Engineer: The target is a helix-turn-helix transcriptional regulator from Gluconobacter, possibly just one domain of it: MGEALEQLLTAQEVADKLRTTPSNLYRKIKAGKFPAPIQLSIRCVRWRESDVVEWLNNLPTSVPSEADLELA

The starting binder is an antibody Fv: VH: QVQLVQSGAEVKKPGSSVKVSCKASGGQFDDYIIHWVRQAPGQGLEWMGGILPSFGRTDYNQRFKGRVTITADESTSTAYMELSSLRSEDTAVYYCARDPGLTDHRHGFDYWGQGTLVTVSS VL: DIVMTQTPLSLSVTPGQPASISCRSSQSLLGSDGKNELHWYLQKPGQSPQLLIYFASNRYSGVPDRFSGSGSGTDFTLKISRVEAEDVGVYYCMQAVGIIVTFGQGTKLEIK

In silico complex, binder last:
């Protein structure tokens, strides 16, 4: 079997993974806070899974850094 | 409530162009697809094309051979359909309709404009 | 293009009696999400079309429960359990599974 194409996600699949709604995703996209989709047609937008994962990996967390803990 | 209000009736000569407007109110314009559907006298419904304003994407029915141009202006929540090189068989009522397409094929066309009669005659 | 064929093209019904309209597509309307991209509209005399049924079987908001839709793949049916005078008009099925949207020819419903 040859290499599979990268998985493309629907707006609902992305929203489900992030525990949010498609409307909230589109609001984030307009604000520059989420990757824009691939537009396959007016009725069909998709995201590459790798783009969503990259976005997740670059989100900040509210956990104190190791440096902050050592200074205490 | 969502409303789609179209521009008024027009009478045109063969070979000219017409541009019909469709103003949306009562909802978020740029996240929805606006479709254009026409109906010749005594005939059925024929899809012409549509636009997703958020992303500037358009798709067209190839039967119109590039005579249709669909645009949108997000600042006024208005979509436009321009049909060029008019012929007598283009005489029809032209409808705009809304499709909540960004929700992954969660559609039917749920709201329709009132229709715009375009008459093409010499 | 996916061809949508409605039968009958015309229907005359005594008030209170049932009506049934068939819509057949040249290709399967089953989408990758398992939903049939088939929708039904009513165009009452002098009015714009209005949505009745979406995804083959779901009634749109405000549509009376005497309207029901069924079917899958290529064969779909709209039923009206008890026809009323306000139900007169032309019924259209529509597919949106592909990029190009197509409608059936329409079924004109009249009251006897």
């Amino acid at each position: 079997m040859g290499e599979a194409l990268e998985q493309l996600l629907t707006a609902q699949e992305v929203a489900d993974k992030l525990r949010t709604t498609p409307s909230n995703l589109y609001r984030k996209i307009k604000a520059g806070k989420f990757p824009a989709p691939i537009q396959l047609s007016i009725r069909c937008v998709r995201w590459r899974e790798s783009d969503v994962v990259e976005w997740l990996n670059n989100l900040p967390t509210s956990v104190p850094s190791e440096a902050d803990l050592e200074l205490a | 409530q969502v409303q789609l209000v179209q521009s008024g009736a027009e009478v045109k000569k063969p070979g000219s162009s017409v541009k019909v407007s469709c103003k949306a109110s009562g909802g978020q314009f740029d996240d929805y697809i606006i479709h254009w559907v026409r109906q010749a006298p005594g005939q059925g419904l024929e899809w012409m094309g549509g636009i997703l304003p958020s992303f500037g994407r358009t798709d067209y029915n190839q039967r119109f051979k590039g005579r249709v141009t669909i645009t949108a202006d997000e600042s006024t929540s208005t979509a436009y359909m321009e049909l060029s090189s008019l012929r007598s068989e283009d005489t029809a009522v032209y409808y705009c309709a809304r499709d909540p397409g960004l929700t992954d094929h969660r559609h039917g066309f749920d709201y329709w404009g009132q229709g715009t009669l375009v008459t093409v005659s010499s | 293009d996916i061809v949508m064929t409605q039968t009958p093209l015309s229907l005359s019904v005594t008030p209170g009696q049932p009506a049934s309209i068939s819509c057949r597509s040249s290709q399967s309307l089953l989408g990758s999400d398992g939903k049939n991209e088939l929708h039904w509209y009513l165009q009452k005399p002098g009015q714009s079309p209005q949505l009745l049924i979406y995804f083959a079987s779901n009634r749109y908001s405000g549509v009376p429960d005497r309207f029901s839709g069924s079917g899958s793949g290529t064969d779909f049916t709209l039923k009206i359990s008890r026809v009323e005078a306000e139900d007169v008009g032309v019924y259209y099925c529509m597919q949106a599974v592909g990029i190009i949207v197509t409608f059936g020819q329409g079924t004109k419903l009249e009251i006897k």

Where do they meet?

Analyst: Every structure and effect on binding here is computed, not measured in an experiment. H: and L: mark the antibody's heavy and light chains, each numbered sequentially, and target residues have no prefix.

On a target helix, Tyr26 lies against H:Asp31, H:Phe55 and H:Leu102, while Lys30 forms salt bridges with H:Asp30 and H:Asp31. The strand from Gln39 to Ser41 leads into a loop bearing Ile42 and Arg43. This stretch meets mainly CDR-H2, along with H:Ile33 and L:Ile99.

Engineer: Take that design as the template, to be replaced whenever a mutant does better. How does the L:Lys35→Asn mutant compare?

Analyst: It is predicted to bind about as the template does. Neither side chain makes a lasting target contact from this CDR-L1 position, so the positive charge appears dispensable.

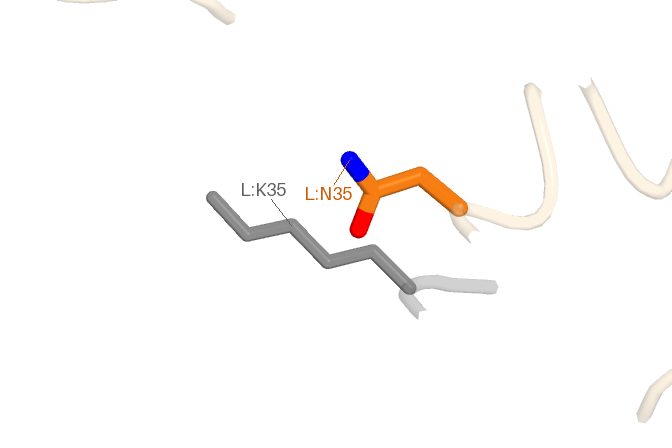
L:Lys35→Asn, with the old side chain gray and the new one orange; target residues, blue in close-ups, are too distant to appear here. Each close-up shows one of several predicted models, with close polar atoms joined by dashes; the text goes by what most predictions agree on, which may be fewer bonds.

Engineer: How does H:Ile51→Leu look for binding?

Analyst: Unremarkable, with predicted binding essentially unchanged. This CDR-H2 isoleucine only grazes Ile42. The mutant cannot be placed reliably, so what leucine touches is unknown.

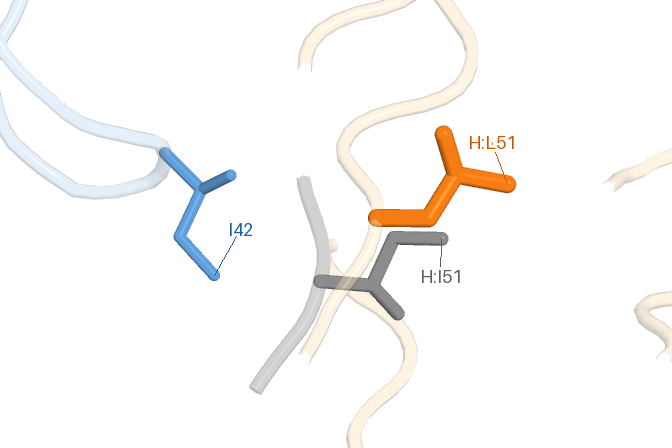
H:Ile51→Leu beside target Ile42.

Engineer: Is H:Arg57→Pro likely to strengthen binding?

Analyst: No, it is expected to weaken it. From CDR-H2, the arginine hydrogen-bonds to the backbone of Gln39 and Leu40 and lies against Gln39, Ser41 and Ile42. The mutant's structure is uncertain, but proline cannot donate those bonds, so a hold on the strand is presumably lost.

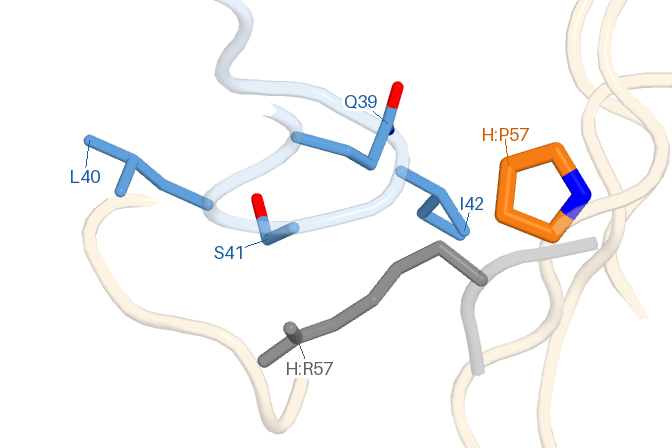
H:Arg57→Pro with target Gln39, Leu40, Ser41 and Ile42.

Engineer: Choose one label for L:Ile100→Thr: beneficial, detrimental or neutral.

Analyst: Neutral, by prediction. Neither isoleucine nor the smaller, polar threonine engages the target consistently from this spot in CDR-L3.

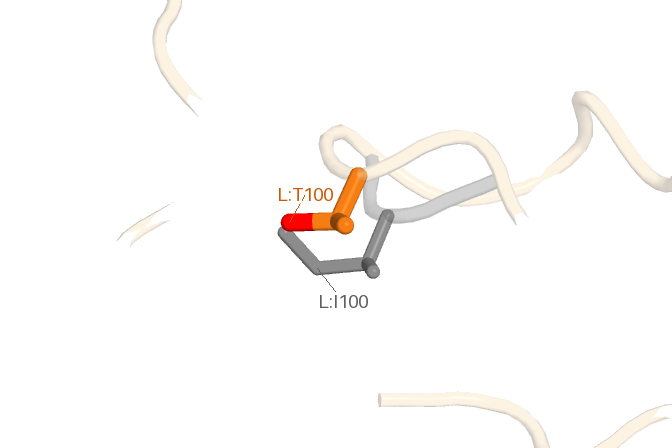
L:Ile100→Thr, with no target residue near enough to draw.

Engineer: Describe how the L:Ile100→Leu mutant binds compared with the template.

Analyst: Its modelled binding is much the same. Leucine stays hydrophobic but branches differently, and it too finds no regular partner. Neither shape nor polarity seems to matter much among these three residues.

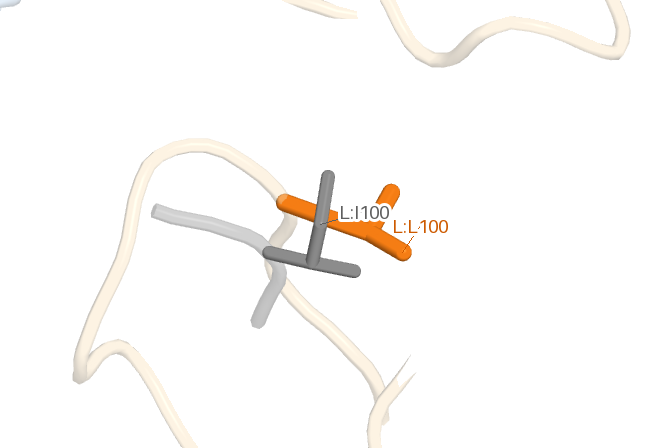
L:Ile100→Leu, with no target residue in drawing range.

Engineer: What is the outlook for H:Asp30→Leu?

Analyst: Little change in computed binding. The CDR-H1 salt bridge to Lys30 disappears and leucine settles on nothing in its place, while H:Leu102 gains contact with Arg43. Either that compensates or the bridge is worth little, as is common for charge pairs exposed to water.

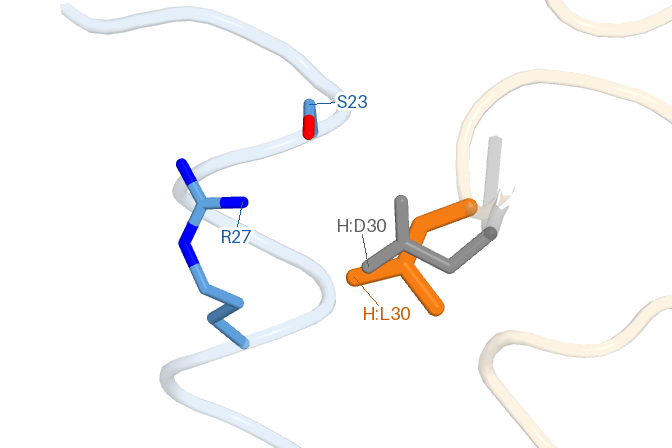
H:Asp30→Leu with target Ser23 and Arg27, the old binder overlaid on the new pose.

Engineer: Is H:Asp104→Glu likely to tighten binding?

Analyst: Yes, that is the prediction, and this mutant becomes the template. The aspartate in CDR-H3 has no stable contact. Glutamate rests against Thr21 and Pro22 and hydrogen-bonds to both the backbone and side chain of Ser23. H:Leu102 also picks up Arg43. Since the charge is unchanged, the gain probably comes from reach: an extra methylene brings the carboxylate to the start of the helix, where backbone NH groups are typically free to bond.

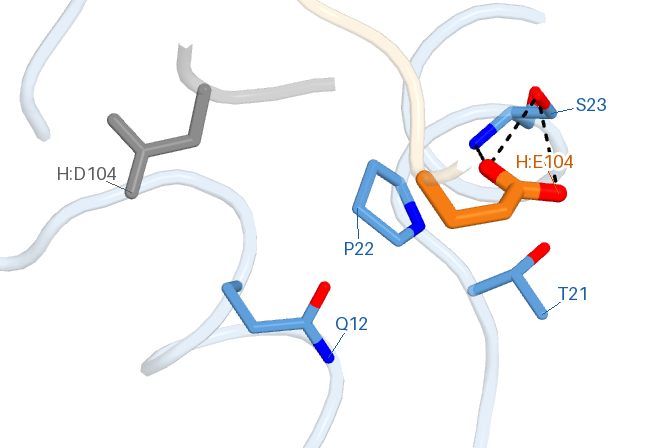
H:Asp104→Glu with target Gln12, Thr21, Pro22 and Ser23, the old binder overlaid on the new pose.

Engineer: Is L:Ala96→Thr beneficial, detrimental or neutral?

Analyst: Neutral, as modelled. This CDR-L3 alanine hydrogen-bonds to Arg43 through its own backbone. Threonine leans against Arg43 instead, apparently an even trade, and the template keeps alanine.

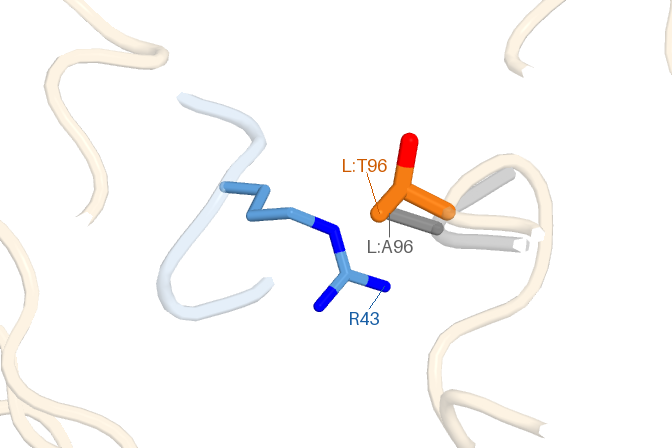
L:Ala96→Thr beside target Arg43.

Engineer: How does the H:Leu102→Pro mutant bind relative to the template?

Analyst: More weakly, the prediction says. This CDR-H3 leucine spans both parts of the site, touching Tyr26, Arg43 and Val45, and its backbone hydrogen-bonds to Tyr26. No dependable structure emerges for the mutant, but proline is shorter and restricts the backbone, so it could disturb both roles.

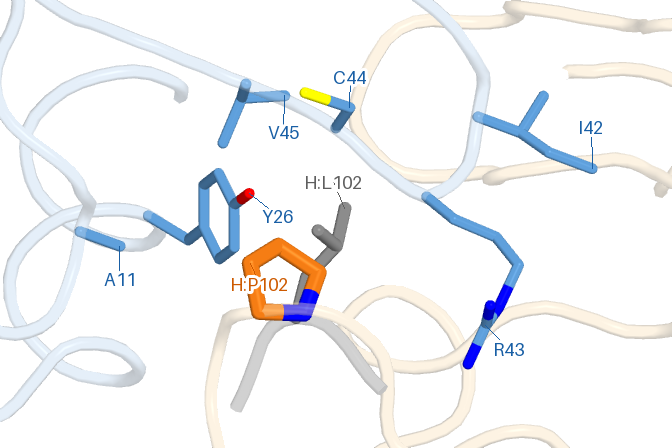
H:Leu102→Pro among target residues including Tyr26, Arg43 and Val45.

Engineer: How does H:Thr103→Phe look?

Analyst: Poor; predicted binding deteriorates. Threonine just brushes Pro22 and Ser23. Phenylalanine reaches the target's Ala11, Pro22, Tyr26, Ile29 and Trp47 and forms a backbone-to-backbone hydrogen bond with Ser23, while H:Ser54 meets Tyr26. However, H:Leu102 loses its packing and hydrogen bond with Tyr26, and H:Glu104 loses Thr21. The ring seems to make its contacts at the expense of more valuable ones from its CDR-H3 neighbours.

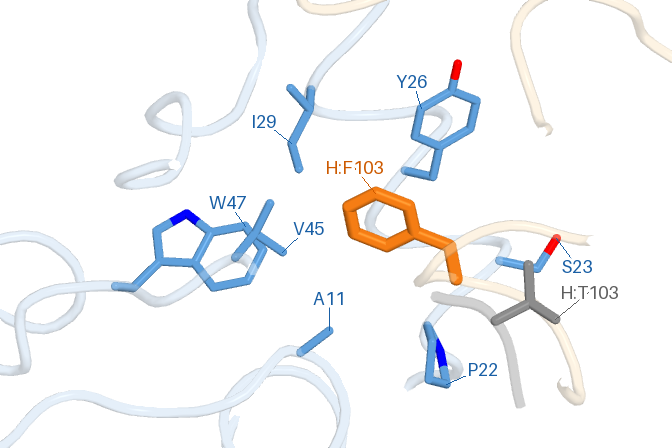
H:Thr103→Phe among target residues including Ala11, Pro22, Ser23, Tyr26, Ile29 and Trp47.

Engineer: Would H:Asp99→Trp strengthen binding?

Analyst: No, weaker binding is expected. This CDR-H3 aspartate forms a salt bridge with Arg43. Tryptophan removes the charge and adds considerable bulk. Either could be responsible, as the mutant's arrangement is unclear.

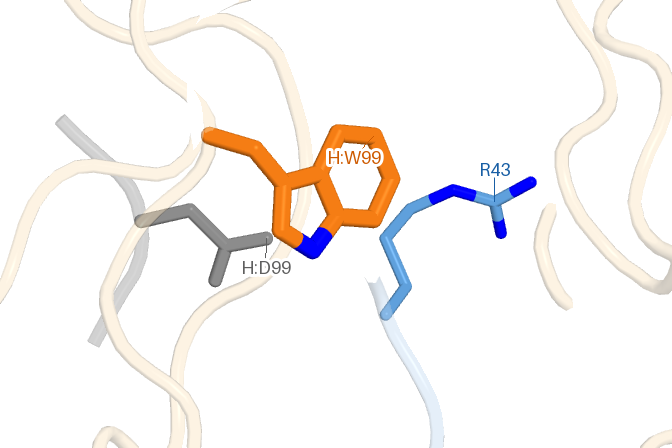
H:Asp99→Trp beside target Arg43.

Engineer: Which label fits H:Asp99→Glu?

Analyst: Detrimental, by computation. Glutamate keeps the salt bridge and also packs against Arg43, while H:Gln28, H:Asp30 and H:Ser54 gain contact with Tyr26. But H:Leu52 leaves Ile42, and H:Leu102 loses its hydrogen bond to Tyr26 and its contact with Arg43. Fitting the longer acid plausibly shifts the interface, which suggests that length matters here as well as charge.

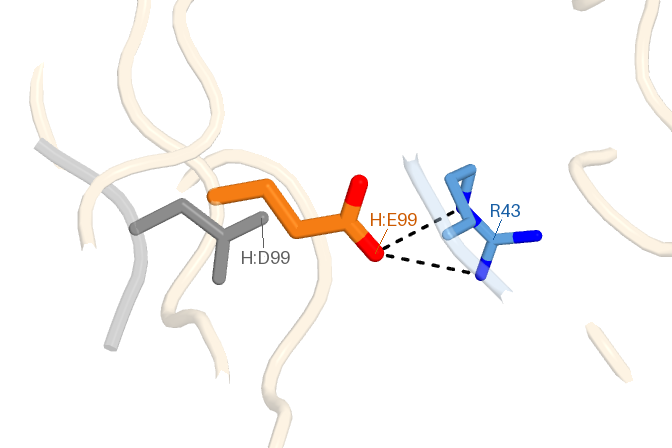
H:Asp99→Glu beside target Arg43.

Engineer: Describe the L:Glu37→Lys mutant against the template.

Analyst: It is predicted to bind far more weakly. This CDR-L1 glutamate also forms a salt bridge with Arg43. Lysine's placement is unreliable, but reversing the charge would be expected to turn attraction into repulsion.

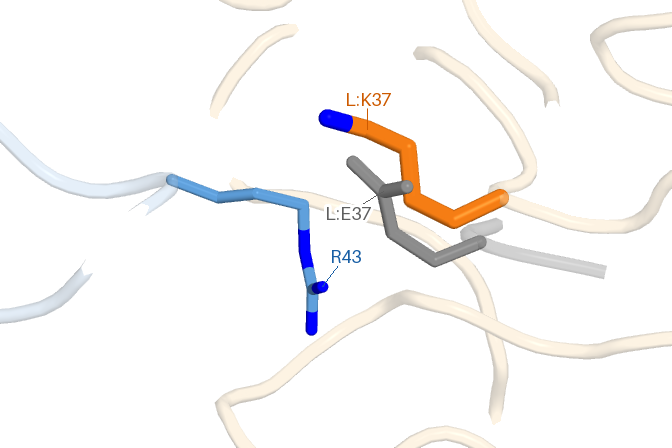
L:Glu37→Lys beside target Arg43.

Engineer: How does H:Ser54→Ile look for binding?

Analyst: Promising: modelled binding improves, and the substitution joins H:Glu104 in the template. Serine makes no persistent contact from this CDR-H2 position, whereas isoleucine lies against Tyr26. A larger hydrophobic side chain probably helps by covering more of the aromatic ring without displacing its other partners.

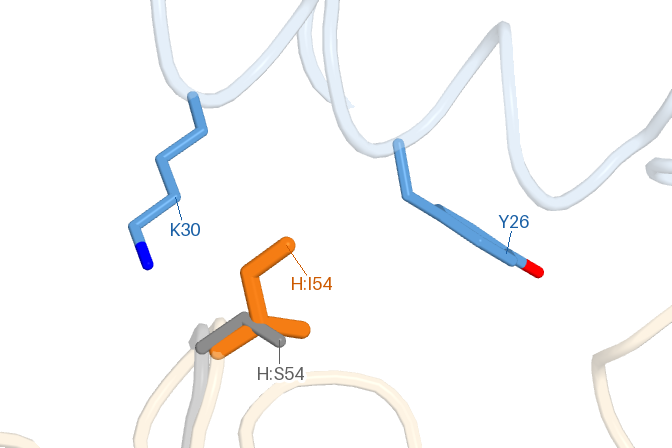
H:Ser54→Ile with target Tyr26 and Lys30.

Engineer: Is H:Leu52→Gln likely to improve binding?

Analyst: No, it is predicted to be neutral, so leucine stays. Both residues contact Ile42 from CDR-H2, with glutamine's methylenes perhaps standing in for leucine. Elsewhere, H:Asp31 exchanges its Tyr26 contact for a salt bridge with Arg27, and H:Asp59 no longer rests on Ser41.

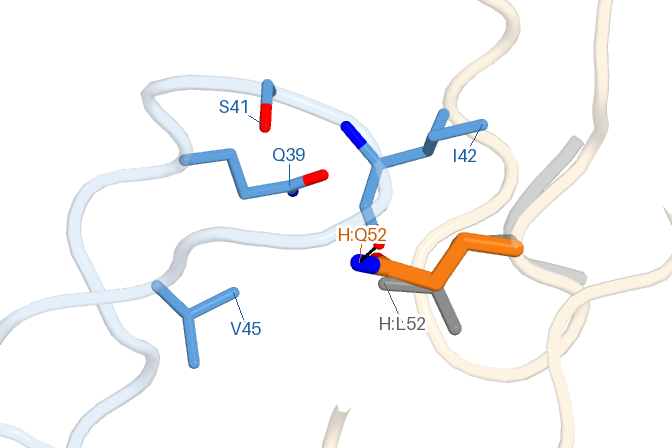
H:Leu52→Gln with target Gln39, Ser41, Ile42 and Val45.

Engineer: Choose a label for H:Asp59→Leu.

Analyst: Detrimental, in the prediction. Both residues sit against Ser41 and Ile42, but only aspartate hydrogen-bonds to the Ile42 backbone. Nearby in CDR-H2, H:Phe55 loses Gln39 and H:Arg57 loses its bond to that residue's backbone; H:Asp31 also leaves Tyr26. New contacts from H:His35 and H:Trp47 to Ile42, and from H:Ile54 to Lys30, do not make up the difference. The hydrogen bond may help align this loop with the target strand.

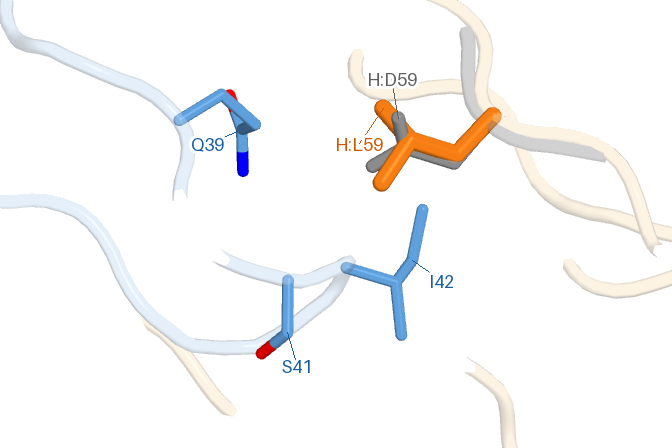
H:Asp59→Leu with target Gln39, Ser41 and Ile42, the old binder overlaid on the new pose.

Engineer: How does the H:Gly101→Ala mutant compare with the template?

Analyst: It is computed to bind more tightly and becomes the template. Glycine has no settled contact and alanine only skims Arg43, so contacts hardly explain the gain. Alanine may steady CDR-H3 by limiting its backbone freedom.

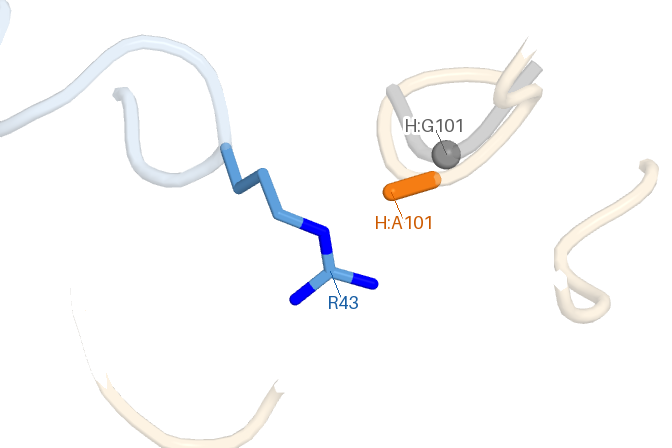
H:Gly101→Ala beside target Arg43.

Engineer: How does H:Gly50→Arg look?

Analyst: Very poor; predicted binding falls sharply. This CDR-H2 glycine lies at the edge of contact with Ile42. Arginine presses against that residue, but H:Ile33 loses both Ile42 and Arg43, and H:Arg57 loses its bond to the Gln39 backbone. H:Asp31 gains a hydrogen bond to Ser23, and H:Asp99 and H:Ala101 pack against Arg43, without offsetting the loss. A long, charged side chain probably crowds the space that the target loop occupies.

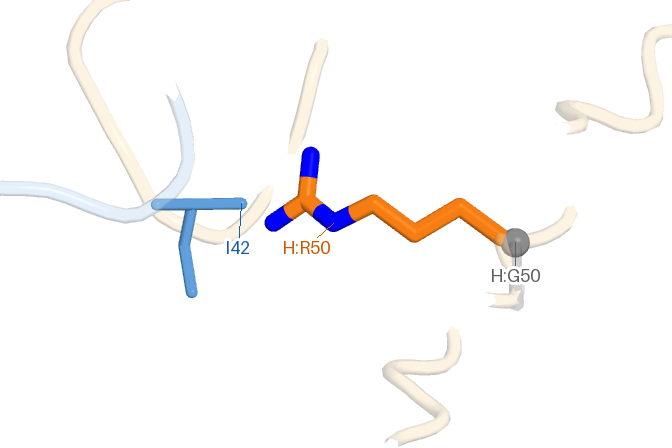
H:Gly50→Arg with target Ile42, the old binder overlaid on the new pose.

Engineer: Which design ranks best overall?

Analyst: The one carrying H:Ser54→Ile, H:Gly101→Ala and H:Asp104→Glu: VH: QVQLVQSGAEVKKPGSSVKVSCKASGGQFDDYIIHWVRQAPGQGLEWMGGILPIFGRTDYNQRFKGRVTITADESTSTAYMELSSLRSEDTAVYYCARDPALTEHRHGFDYWGQGTLVTVSS VL: DIVMTQTPLSLSVTPGQPASISCRSSQSLLGSDGKNELHWYLQKPGQSPQLLIYFASNRYSGVPDRFSGSGSGTDFTLKISRVEAEDVGVYYCMQAVGIIVTFGQGTKLEIK

It is predicted to bind far better than the starting design, with moderate confidence in the modelled interface. There, Lys30 pairs with H:Asp30 and the framework residue H:Glu74. H:Arg106 sits close to the like-charged Arg43, a possible liability that none of these mutants tests.

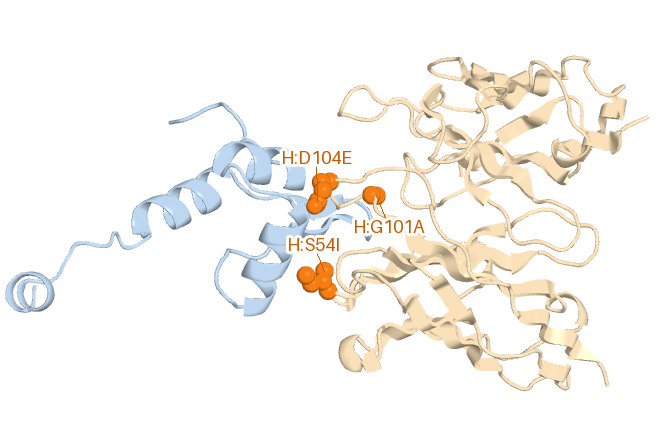
The whole final complex, with the target pale blue, the binder pale orange and side chains that differ from the start as orange spheres.

Engineer: What does this target want from a binder?

Analyst: The predictions favor acidic partners for Arg43: glutamate at L:37 and the shorter aspartate at H:99. Along Gln39 to Ile42, they favor side chains that hydrogen-bond to the target backbone, as H:Arg57 and H:Asp59 do. Around Tyr26 they favor hydrophobic cover from H:Ile54 and H:Leu102, alongside H:Phe55, which is never varied. They also prefer an acid long enough to reach Ser23 at H:104, and alanine over glycine at H:101.

They disfavor a positive charge at L:37 and arginine at H:50 most strongly, followed by proline at H:57 or H:102, leucine at H:59, and the larger residues tried at H:99 and H:103. The substitutions at H:30, H:51, H:52, L:35, L:96 and L:100 change predicted binding little. Added contacts tend to be favored when they leave the existing hold on Tyr26, Ile42 and Arg43 intact.